The target is a MerR HTH family regulatory protein from Actinomycetes, and the sequence used may be one domain of it.

Target sequence: MTEKREYRTEELAREAGITVRTLRFYRERKLLPPPRREGRIAWYDDHHLARLRTIAALLERGHTLTGIAELADALDHGRGVADLLGVDGPTEEEPIHLTPEELAARFEGQVTPENLAASLDLGYLGIDGDEIVHISRRLLDVSSALVREGIPLAEVLAAGVRVREHADALAELFTALILRHATEEDLPRLRPLARSVMEAELSLALDRRLRKGN

Starting binder, a 71-residue minibinder: MDLEEEIKEVRKKFFIAFFIFVRVFEAENKGDDDDDDDDDDKDKQLKQYFKQFFKIFEASIDKVKKKEKKQ

In silico complex, binder last:
């Protein structure tokens, strides 16, 4: 999209519509991360500007600086890959990190308040440092492809909610079945079999529905 | 999860969504920003989107509160 932009302290304050004194006050309260230093010069970036605009919008709605500080902490410990999965360590899904420009390009004009809220409710998106993280490249690529085929992203996400409900029910079913006859240590070995059953049954179900014109 | 924890989680998700949106909005509206008319229009758009986010946020909080009361 465009070049990465950096701001000096006065320029950042002007872009955010605040005074330099207010900016320094927010820095002192740790409402935004420290700037990059180049000698004596402090450099801020678009992450800082977005944080300041977020703070301003919250204050306008009657939030207190104390409440905003708690939420700034949430951004600093945001929903990276480990938080989205609820575990530390590798997963079978391959997460993907995106710049804001890359996310915009994938969904051109459909990165809306409603769609972002839905994506976060599904646990698809989070923040990892300066980058946006999607928990699954596969899900991101499929969602992007469906949107390119003309399906509104809002409908893709609504379908995703329904798919999640079925996936959760299936995961519960297979976990319970396996634990009745095996132990928790056996789950990683047996997981591929559960996946294969589900893939085959979905394939057969789609065949039945598409052949009959449903 | 009790009501306060559920509200805290909803609030956290919406602030993260809000932050992501601002990042994407700024990325889509970067470029030659020296046109004075463009700057005013972008500020109005951003404020309009903030209103949308807060409506979604308030609706989500109300839904959580109504669900608790019906229990």
């Amino acid at each position: 999209m465009t070049e990465k932009r950096e701001y000096r302290t006065e320029e950042l304050a002007r872009e955010a519509g605040i005074t330099v004194r207010t900016l320094r006050f927010y820095r002192e309260r740790k409402l935004l991360p420290p700037p990059r230093r180049e000698g004596r010069i402090a450099w801020y970036d678009d992450h800082h500007l977005a944080r300041l605009r977020t703070i301003a919008a919250l204050l306008e709605r009657g939030h207190t600086l104390t409440g905003i500080a708690e939420l700034a902490d949430a951004l600093d410990h945001g929903r990276g890959v480990a938080d989205l999965l609820g575990v530390d360590g590798p997963t079978e899904e391959e997460p993907i990190h995106l710049t804001p420009e890359e996310l915009a390009a994938r969904f051109e004009g459909q990165v809306t308040p409603e769609n972002l809220a839905a994506s976060l409710d599904l646990g698809y998106l989070g923040i990892d440092g300066d980058e946006i993280v999607h928990i699954s490249r596969r899900l991101l690529d499929v969602s992007s492809a469906l949107v390119r085929e003309g399906i509104p992203l809002a409908e893709v996400l609504a379908a995703g909610v329904r798919v999640r409900e079925h996936a959760d029910a299936l995961a519960e079913l297979f976990t319970a079945l396996i634990l009745r006859h095996a132990t928790e240590e056996d789950l990683p070995r047996l997981r591929p079999l559960a996946r294969s059953v589900m893939e085959a049954e979905l394939s057969l179900a789609l065949d039945r529905r598409l052949r009959k014109g449903n | 999860m009790d009501l306060e924890e559920e509200i805290k989680e909803v609030r956290k998700k919406f602030f993260i969504a809000f932050f992501i949106f601002v990042r994407v909005f700024e990325a889509e509206n970067k470029g030659d920003d020296d046109d004075d008319d463009d700057d005013d229009d972008k500020d109005k758009q951003l404020k309009q989107y903030f209103k949308q986010f807060f409506k979604i946020f308030e609706a989500s909080i109300d839904k959580v509160k109504k669900k608790e009361k019906k229990q």

All structures and binding outcomes described here were computed by a structure prediction model, and none was measured in a laboratory.

## G31D + F53L

Entry: G31D + F53L, binder against the target. The prediction was a large regression from the reference, which at this point was the starting design. Neither substitution was kept.

G31 sits in the loop after the binder's first helix and had no steady contact with the target, and D31 made none either. F53 is on the second helix, where its ring rested against the target's P113 and L116. L53 lost both neighbors, and the whole binder settled into a different modelled pose. A smaller side chain may have given up too much greasy surface here, but with the pose changed and two substitutions made together, the contacts can't say which one mattered.

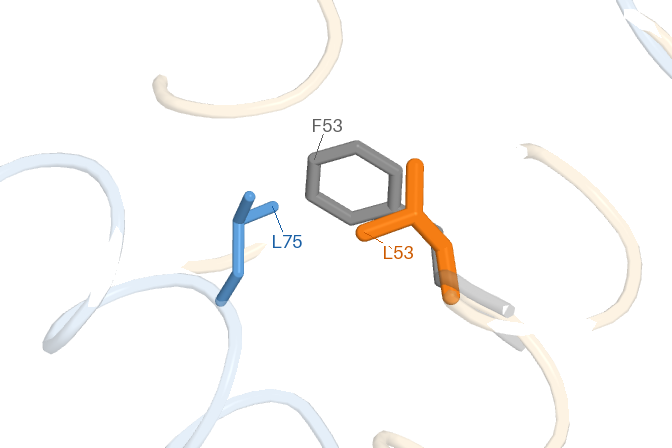
Close-up of F53L, with the old side chain in gray, the new one in orange and the target's L75 in blue, the old binder being laid onto the new pose. The close-ups each come from a single predicted structure, whose polar contacts are dashed; only those that persist from model to model count as bonds in the text.

## Q52D + S60K

The sequence containing Q52D + S60K was predicted to bind the target more tightly than the reference. Both substitutions were carried forward, so D52 and K60 belong to the reference from here on.

Both positions are on the second helix. Q52 lay against the target's P113, and D52 kept that contact. S60 had touched nothing steadily, while K60 formed a salt bridge with the target's D121. Nearby, the binder's F57 also gained contact with A117. The likeliest reason for the gain is the new pairing of opposite charges at position 60, though the two substitutions were never separated.

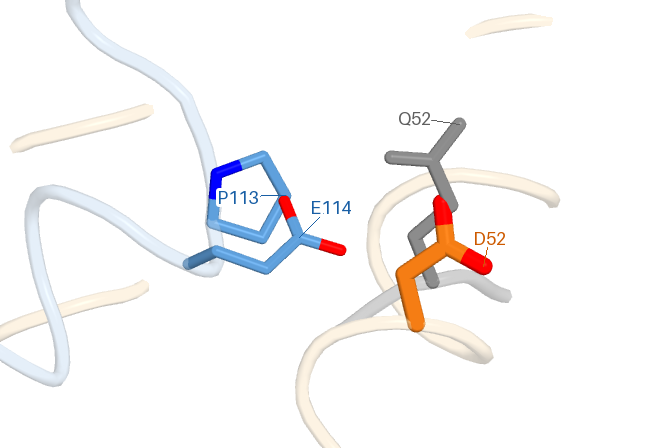
Close-up of Q52D beside the target's P113 and E114.

## R11F + I56H

R11F + I56H vs. the reference: much weaker, by prediction. The reference stayed as it was.

R11, on the first helix, had only grazed the target's L71, and F11 did no more. I56, on the second helix, had been set against P113 and E114. H56 lost both and made only slight contact with A117. Other contacts of the second helix went too: D52 with P113, F53 with L116, and F57 with A117. A17 on the first helix picked up L116, which did not make up for the rest. Histidine is more polar than isoleucine, so it was probably a poor substitute in a greasy spot.

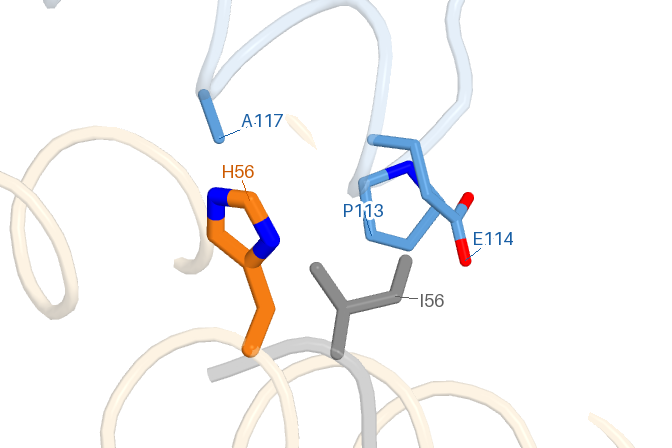
Close-up of I56H near the target's P113, E114 and A117.

## E26K + F53M

Tried E26K + F53M; binding to the target drops sharply, per model. Both substitutions were dropped.

In the reference, E26 near the end of the first helix formed a salt bridge with the target's R53, and F53 on the second helix leaned on P113 and L116. The model could not place this variant reliably, so there are no new contacts to read for K26 or M53. Charge offers a plausible reason: K26 would set a positive side chain where a negative one had been paired with an arginine. The part played by F53M remains unknown.

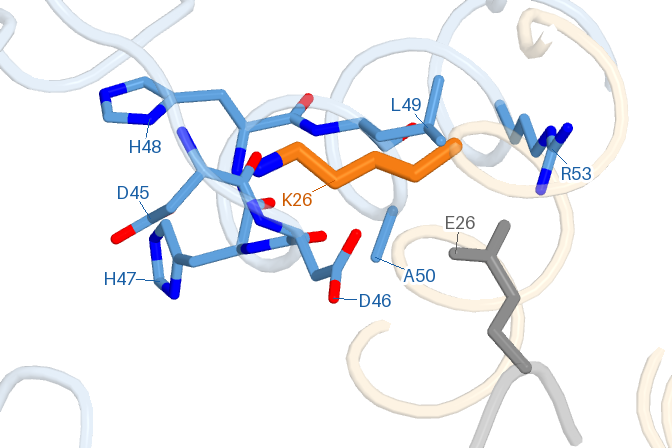
Close-up of E26K, laid onto the earlier design's pose, with the target's D45, D46, H47, H48, L49, A50 and R53.

## K13S + F54L

The K13S + F54L variant was built from the reference. Toward the target, it is predicted to be the weaker binder, and the reference was unchanged.

K13 on the first helix held a salt bridge with the target's D121, although it also sat close to the like-charged R79. S13 has no charge to offer, and it only skimmed R79 and L120. On the second helix, F54 had rested against R61, and L54 made no steady contact. The binder's E9 did gain a salt bridge with R79. That new pairing apparently fell short of repaying the lost one and the lost aromatic contact, but the two substitutions can't be weighed separately.

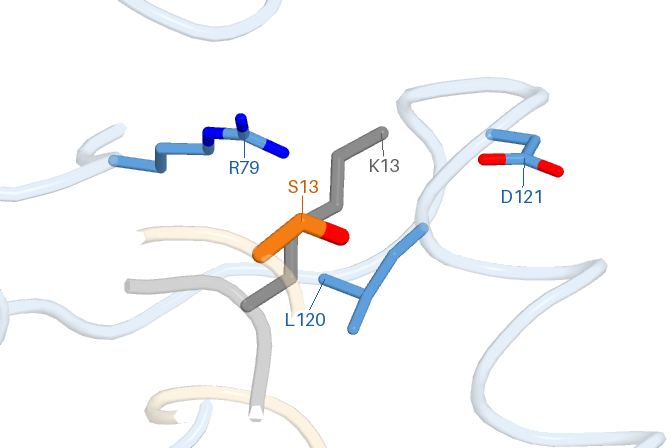
Close-up of K13S with the target's R79, L120 and D121.

## F19L + I56L

Entry: F19L + I56L, binder against the target. This was predicted to be a large regression from the reference, and neither leucine was kept.

F19, midway along the first helix, spread over the target's H47, A50, R51 and L75. L19 reached only R51 and I127. On the second helix, L56 kept the same neighbors that I56 had, P113 and E114. Elsewhere, I16 lost R79, and F50 lost L58 and R61. Since position 56 looked much the same before and after, the smaller side chain at position 19 is the more likely source of the loss, though this pair alone doesn't prove it.

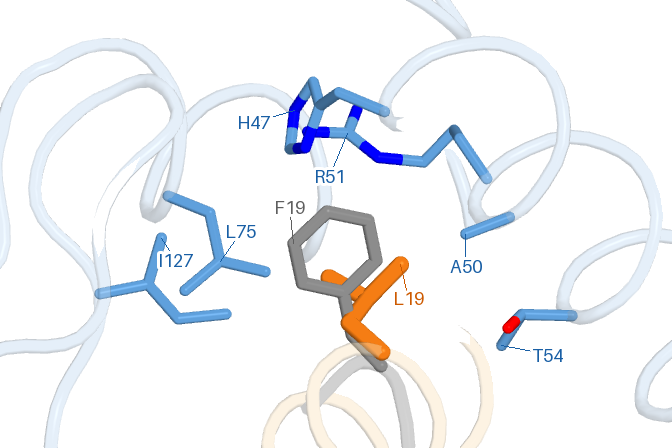
Close-up of F19L among the target's H47, A50, R51, T54, L75 and I127.

## K12Q + V22G

The sequence containing K12Q + V22G was predicted to bind the target much more loosely. The reference stood.

Both residues are on the first helix. K12 lay along the target's A74, and Q12 did the same. V22 had been tucked against A50, and G22, with no side chain, touched nothing steadily. The surroundings shifted as well: K13 lost its salt bridge with D121 and F50 lost L58 and R61, while F54 gained L58 and E58 gained a salt bridge with R61. Glycine also tends to loosen a helix, which may have added to the loss of valine's greasy contact.

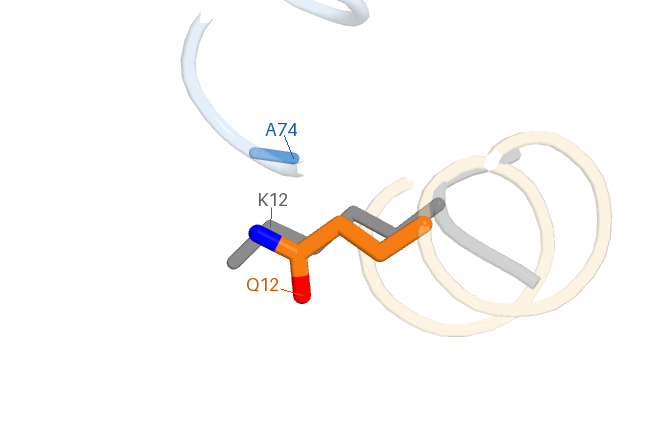
Close-up of K12Q beside the target's A74.

## I20V + F57L

I20V + F57L vs. the reference: much weaker, by prediction. Neither substitution went forward.

I20 on the first helix sat among the target's L116, I127 and I132, and V20, one carbon smaller, kept all of them. F57 on the second helix had touched A117, and L57 lost it. Further off, K13 gave up its salt bridge with D121 while K12 came close to the like-charged R79. F50 lost L58 and R61, although A17 gained L120 and F54 gained L58. The weakened charge pairing fits the direction of the result, but these contacts don't fully explain so large a drop.

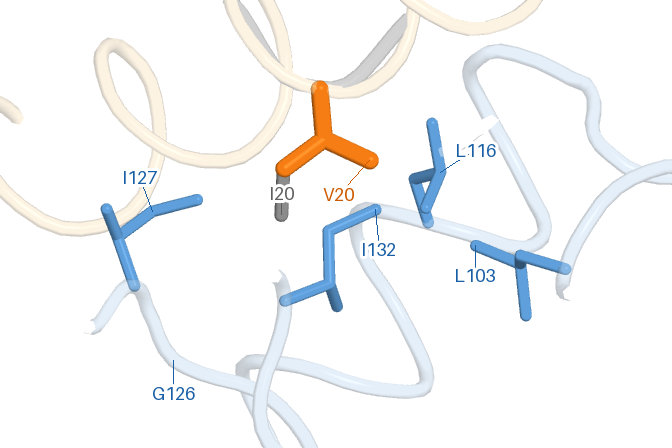
Close-up of I20V with the target's L103, L116, G126, I127 and I132.

## F21W + K60R

Tried F21W + K60R; binding to the target drops, per model. The reference kept F21 and K60.

F21 on the first helix lay against the target's V111, T112, P113 and L116, while W21 kept only L116. On the second helix, R60 preserved the salt bridge with D121 and added contact with A117, as might be expected when one positive side chain replaces another. The loss therefore seems to lie more with the tryptophan, whose bulk may not have suited the space that phenylalanine filled.

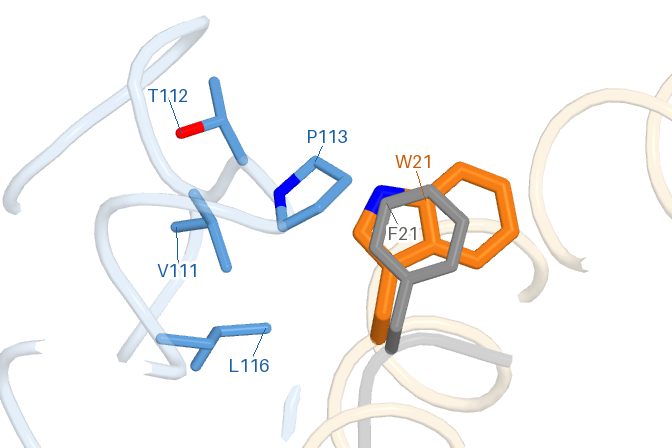
Close-up of F21W with the target's V111, T112, P113 and L116.

## V24I + I56M

The V24I + I56M variant was built from the reference. Toward the target, it is predicted to be much the weaker binder, and it was set aside.

V24 on the first helix touched the target's P100, L103, A104 and V111, and the larger I24 kept only P100 and V111. On the second helix, M56 held on to E114 but lost P113. A27 also lost P100, D52 lost P113 and F53 lost L116. A17 gained L116 and A117, and E26 gained contact with R53. Extra bulk at position 24 may have disturbed a close fit, but either substitution could be responsible.

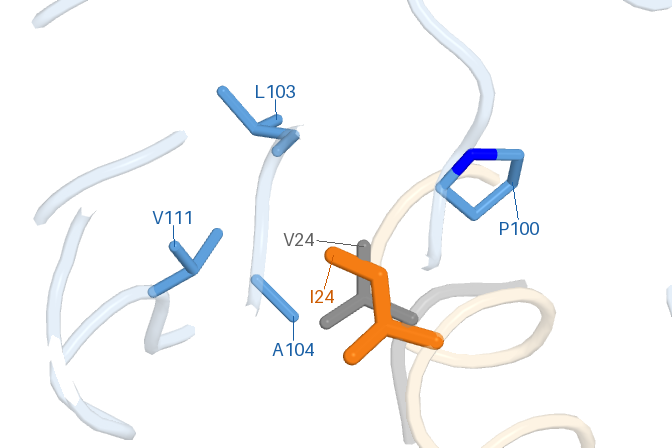
Close-up of V24I with the target's P100, L103, A104 and V111.

## F14Y + F50V

Entry: F14Y + F50V, binder against the target. A regression from the reference was predicted, so both phenylalanines stayed.

F14 on the first helix had rested on the target's L58, and Y14 lost that contact. F50 on the second helix covered A57, L58 and R61, and V50 kept A57 and R61 but not L58. Both changes thus took contact away from the same leucine. F53 also lost L116 and F57 lost A117, while A17 gained L116 and F54 gained H63. A likely reason is less greasy cover over L58, from a more polar ring at one position and a smaller side chain at the other.

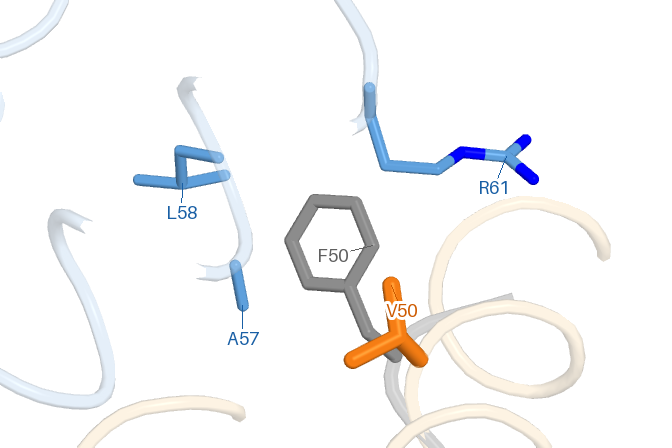
Close-up of F50V with the target's A57, L58 and R61.

## E28K + F53Y

The sequence containing E28K + F53Y was predicted to bind the target more loosely. It did not replace the reference.

E28, near the end of the first helix, touched the target's A104 and formed an H-bond to the backbone of G109. K28 only brushed G109. On the second helix, Y53 kept P113 and exchanged L116 for A117. Among the neighbors, A17 gained L116 and A117 and E26 gained contact with R53, whereas F18 lost T54, F21 lost L116 and Y49 lost P113. The missing H-bond at position 28 may have contributed, but the effect of the tyrosine can't be separated from it.

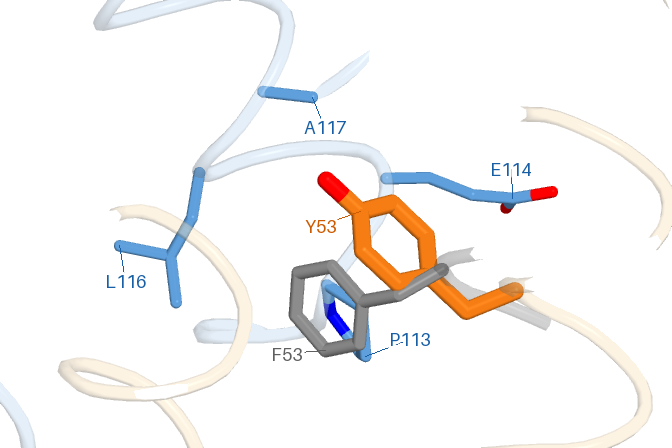
Close-up of F53Y with the target's P113, E114, L116 and A117.

## F53L + F57Y

F53L + F57Y vs. the reference: stronger, by prediction. Both substitutions were carried forward, so the reference now had L53 and Y57 alongside D52 and K60.

Both positions are on the second helix. L53 kept the target's P113 but gave up L116, and Y57 stayed against A117 as F57 had. The clearest gain was at Y49, which now touched T112 and formed H-bonds to the backbone of V111 and T112. Some contacts were lost: K12 with A74, I16 with R79, and F21 with L116. The new H-bonds may have outweighed them. F53L had also appeared in the first variant, with a much worse result, so its effect seems to depend on what surrounds it.

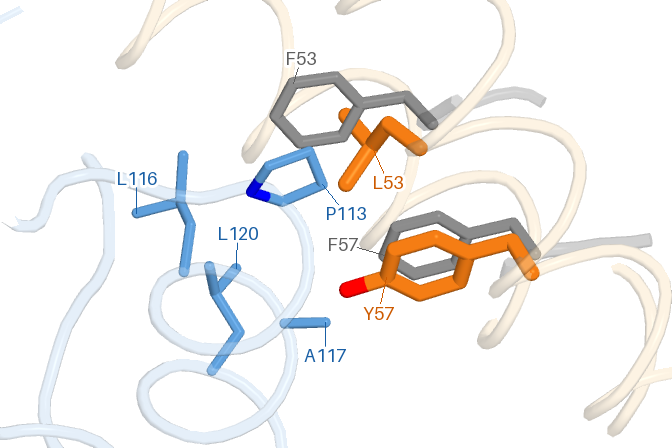
Close-up of F53L and F57Y with the target's P113, L116, A117 and L120.

## A17G + F19I

Tried A17G + F19I; binding to the target drops sharply, per model. The reference was unchanged.

Both residues are on the first helix. A17 sat against the target's L116, and G17 made only faint contact with L116 and L120. F19, which in this reference touched A50, R51, I127 and D130, became an isoleucine that reached only I127. The modelled pose shifted, V22 and R23 came away from A50, and R23 lost its H-bond to the backbone of D130. Removing side-chain bulk from two places on one helix probably weakened its hold.

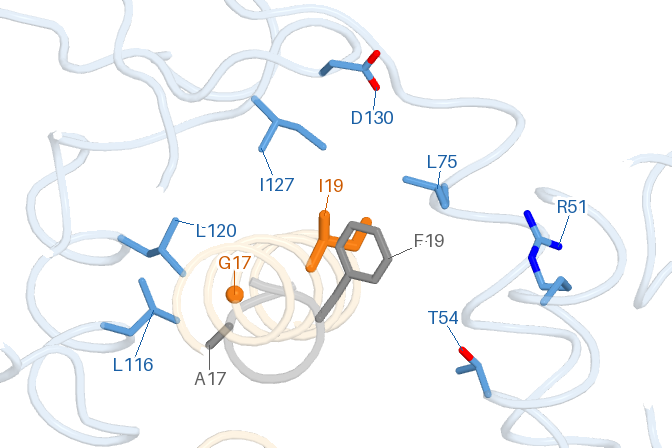
Close-up of F19I and A17G with the target's R51, T54, L75, L116, L120, I127 and D130.

## I16T + A17G

The I16T + A17G variant was built from the reference. Toward the target, it is predicted to be much the weaker binder, and neither substitution was kept.

These neighbors on the first helix had touched the target's I127 (I16) and L116 (A17). T16 and G17 held no steady contact. The pose shifted again, with I20 leaving L116 and R23 leaving A50. Threonine is more polar than isoleucine and glycine has no side chain, so both changes probably made this stretch less greasy.

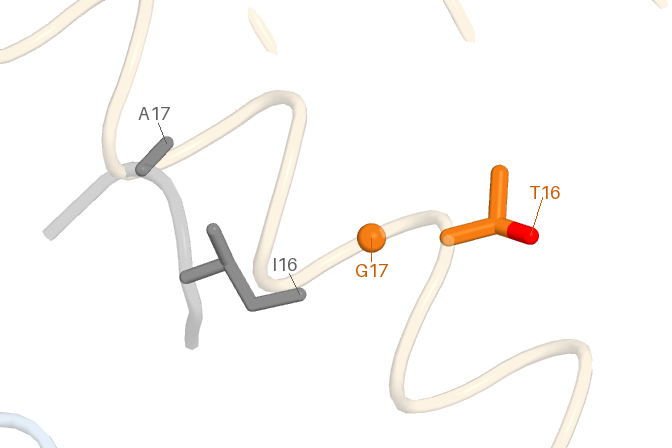
Close-up of I16T and A17G, the old binder being laid onto the new pose, with no target residue close enough to be drawn.

## F19D + L46H

Entry: F19D + L46H, binder against the target. The model predicted a large regression from the reference, which again stayed in place.

D19 on the first helix touched the target's L75 and I127, having lost the A50, R51 and D130 contacts of F19. L46, at the start of the second helix, had only grazed R53, and H46 did the same. R23 lost A50 and K30 lost its H-bond to the backbone of E3, while V24 gained V111 and E28 gained A104. The likely cause is a charged side chain placed among greasy target residues, since little changed at position 46.

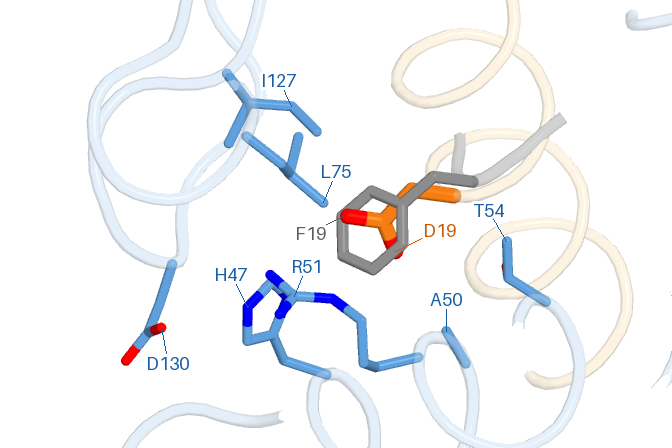
Close-up of F19D with the target's H47, A50, R51, T54, L75, I127 and D130.

## F21M + F50Y

The sequence containing F21M + F50Y was predicted to bind the target with about unchanged tightness. With no gain to carry forward, the reference kept both phenylalanines.

F21 on the first helix had come to touch V111 and L116 only lightly, and M21 settled more fully against V111, T112, P113 and L116. On the second helix, Y50 kept R61 but lost A57. V24 gained V111 and E28 gained A104, while K30 lost its H-bond to the backbone of E3 and Y49 lost those to V111 and T112. The gains in greasy contact and the lost H-bonds may roughly cancel.

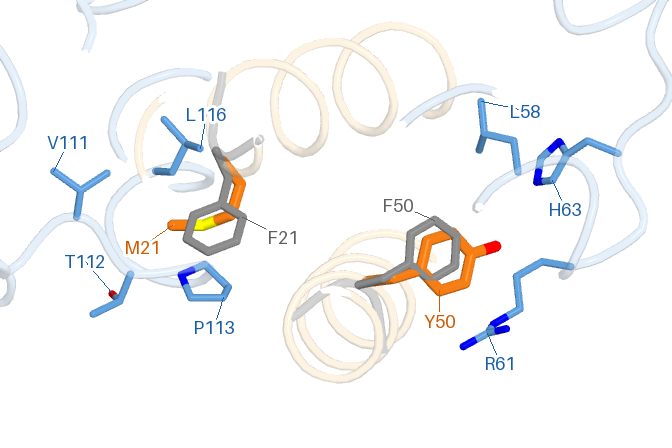
Close-up of F50Y and F21M with the target's L58, R61, H63, V111, T112, P113 and L116.

## The final design and what the target wants

The best design overall is the one that came out of F53L + F57Y. It differs from the start by Q52D, F53L, F57Y and S60K, and is predicted to bind better than the start did.

Final binder: MDLEEEIKEVRKKFFIAFFIFVRVFEAENKGDDDDDDDDDDKDKQLKQYFKDLFKIYEAKIDKVKKKEKKQ

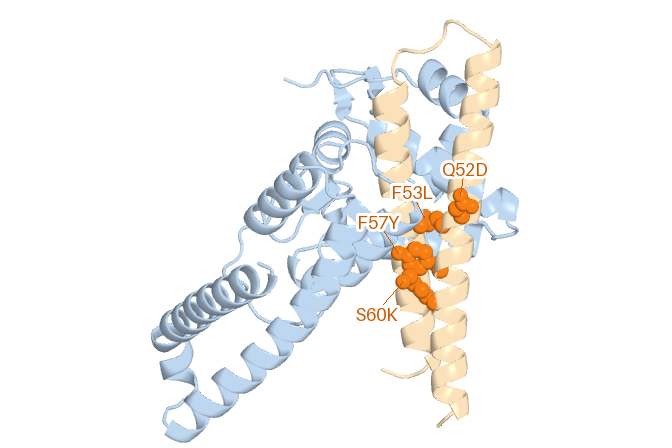
The whole final complex, with the target in pale blue, the binder in pale orange and the side chains that differ from the start as orange spheres.

The predictions favor a greasy first helix. Position 19 gives the steadiest lesson: leucine, isoleucine and aspartate all came with large predicted losses, so a phenylalanine is favored there, facing A50, R51 and I127. Alanine at 17 also looks worth keeping, because glycine did badly in both of its pairings. I16, I20, V22 and V24 are best left as they are, though each was changed only once and alongside something else. Position 21 is more forgiving: methionine was tolerated in the later reference, while tryptophan came with a loss in the earlier one.

On the second helix, isoleucine at 56, against P113 and E114, was never replaced without a large predicted loss, although a partner substitution was always present. Position 50 seems to want an aromatic ring, as tyrosine held level and valine did not. Leucine at 53 was favored only together with tyrosine at 57, after an earlier failure in another setting.

Charge matters at the edges. The predictions favor a positive side chain at 60 to meet D121, and a negative one at 26 to meet R53. What to avoid is glycine or a polar side chain at the greasy positions of the first helix, and a positive charge facing R53.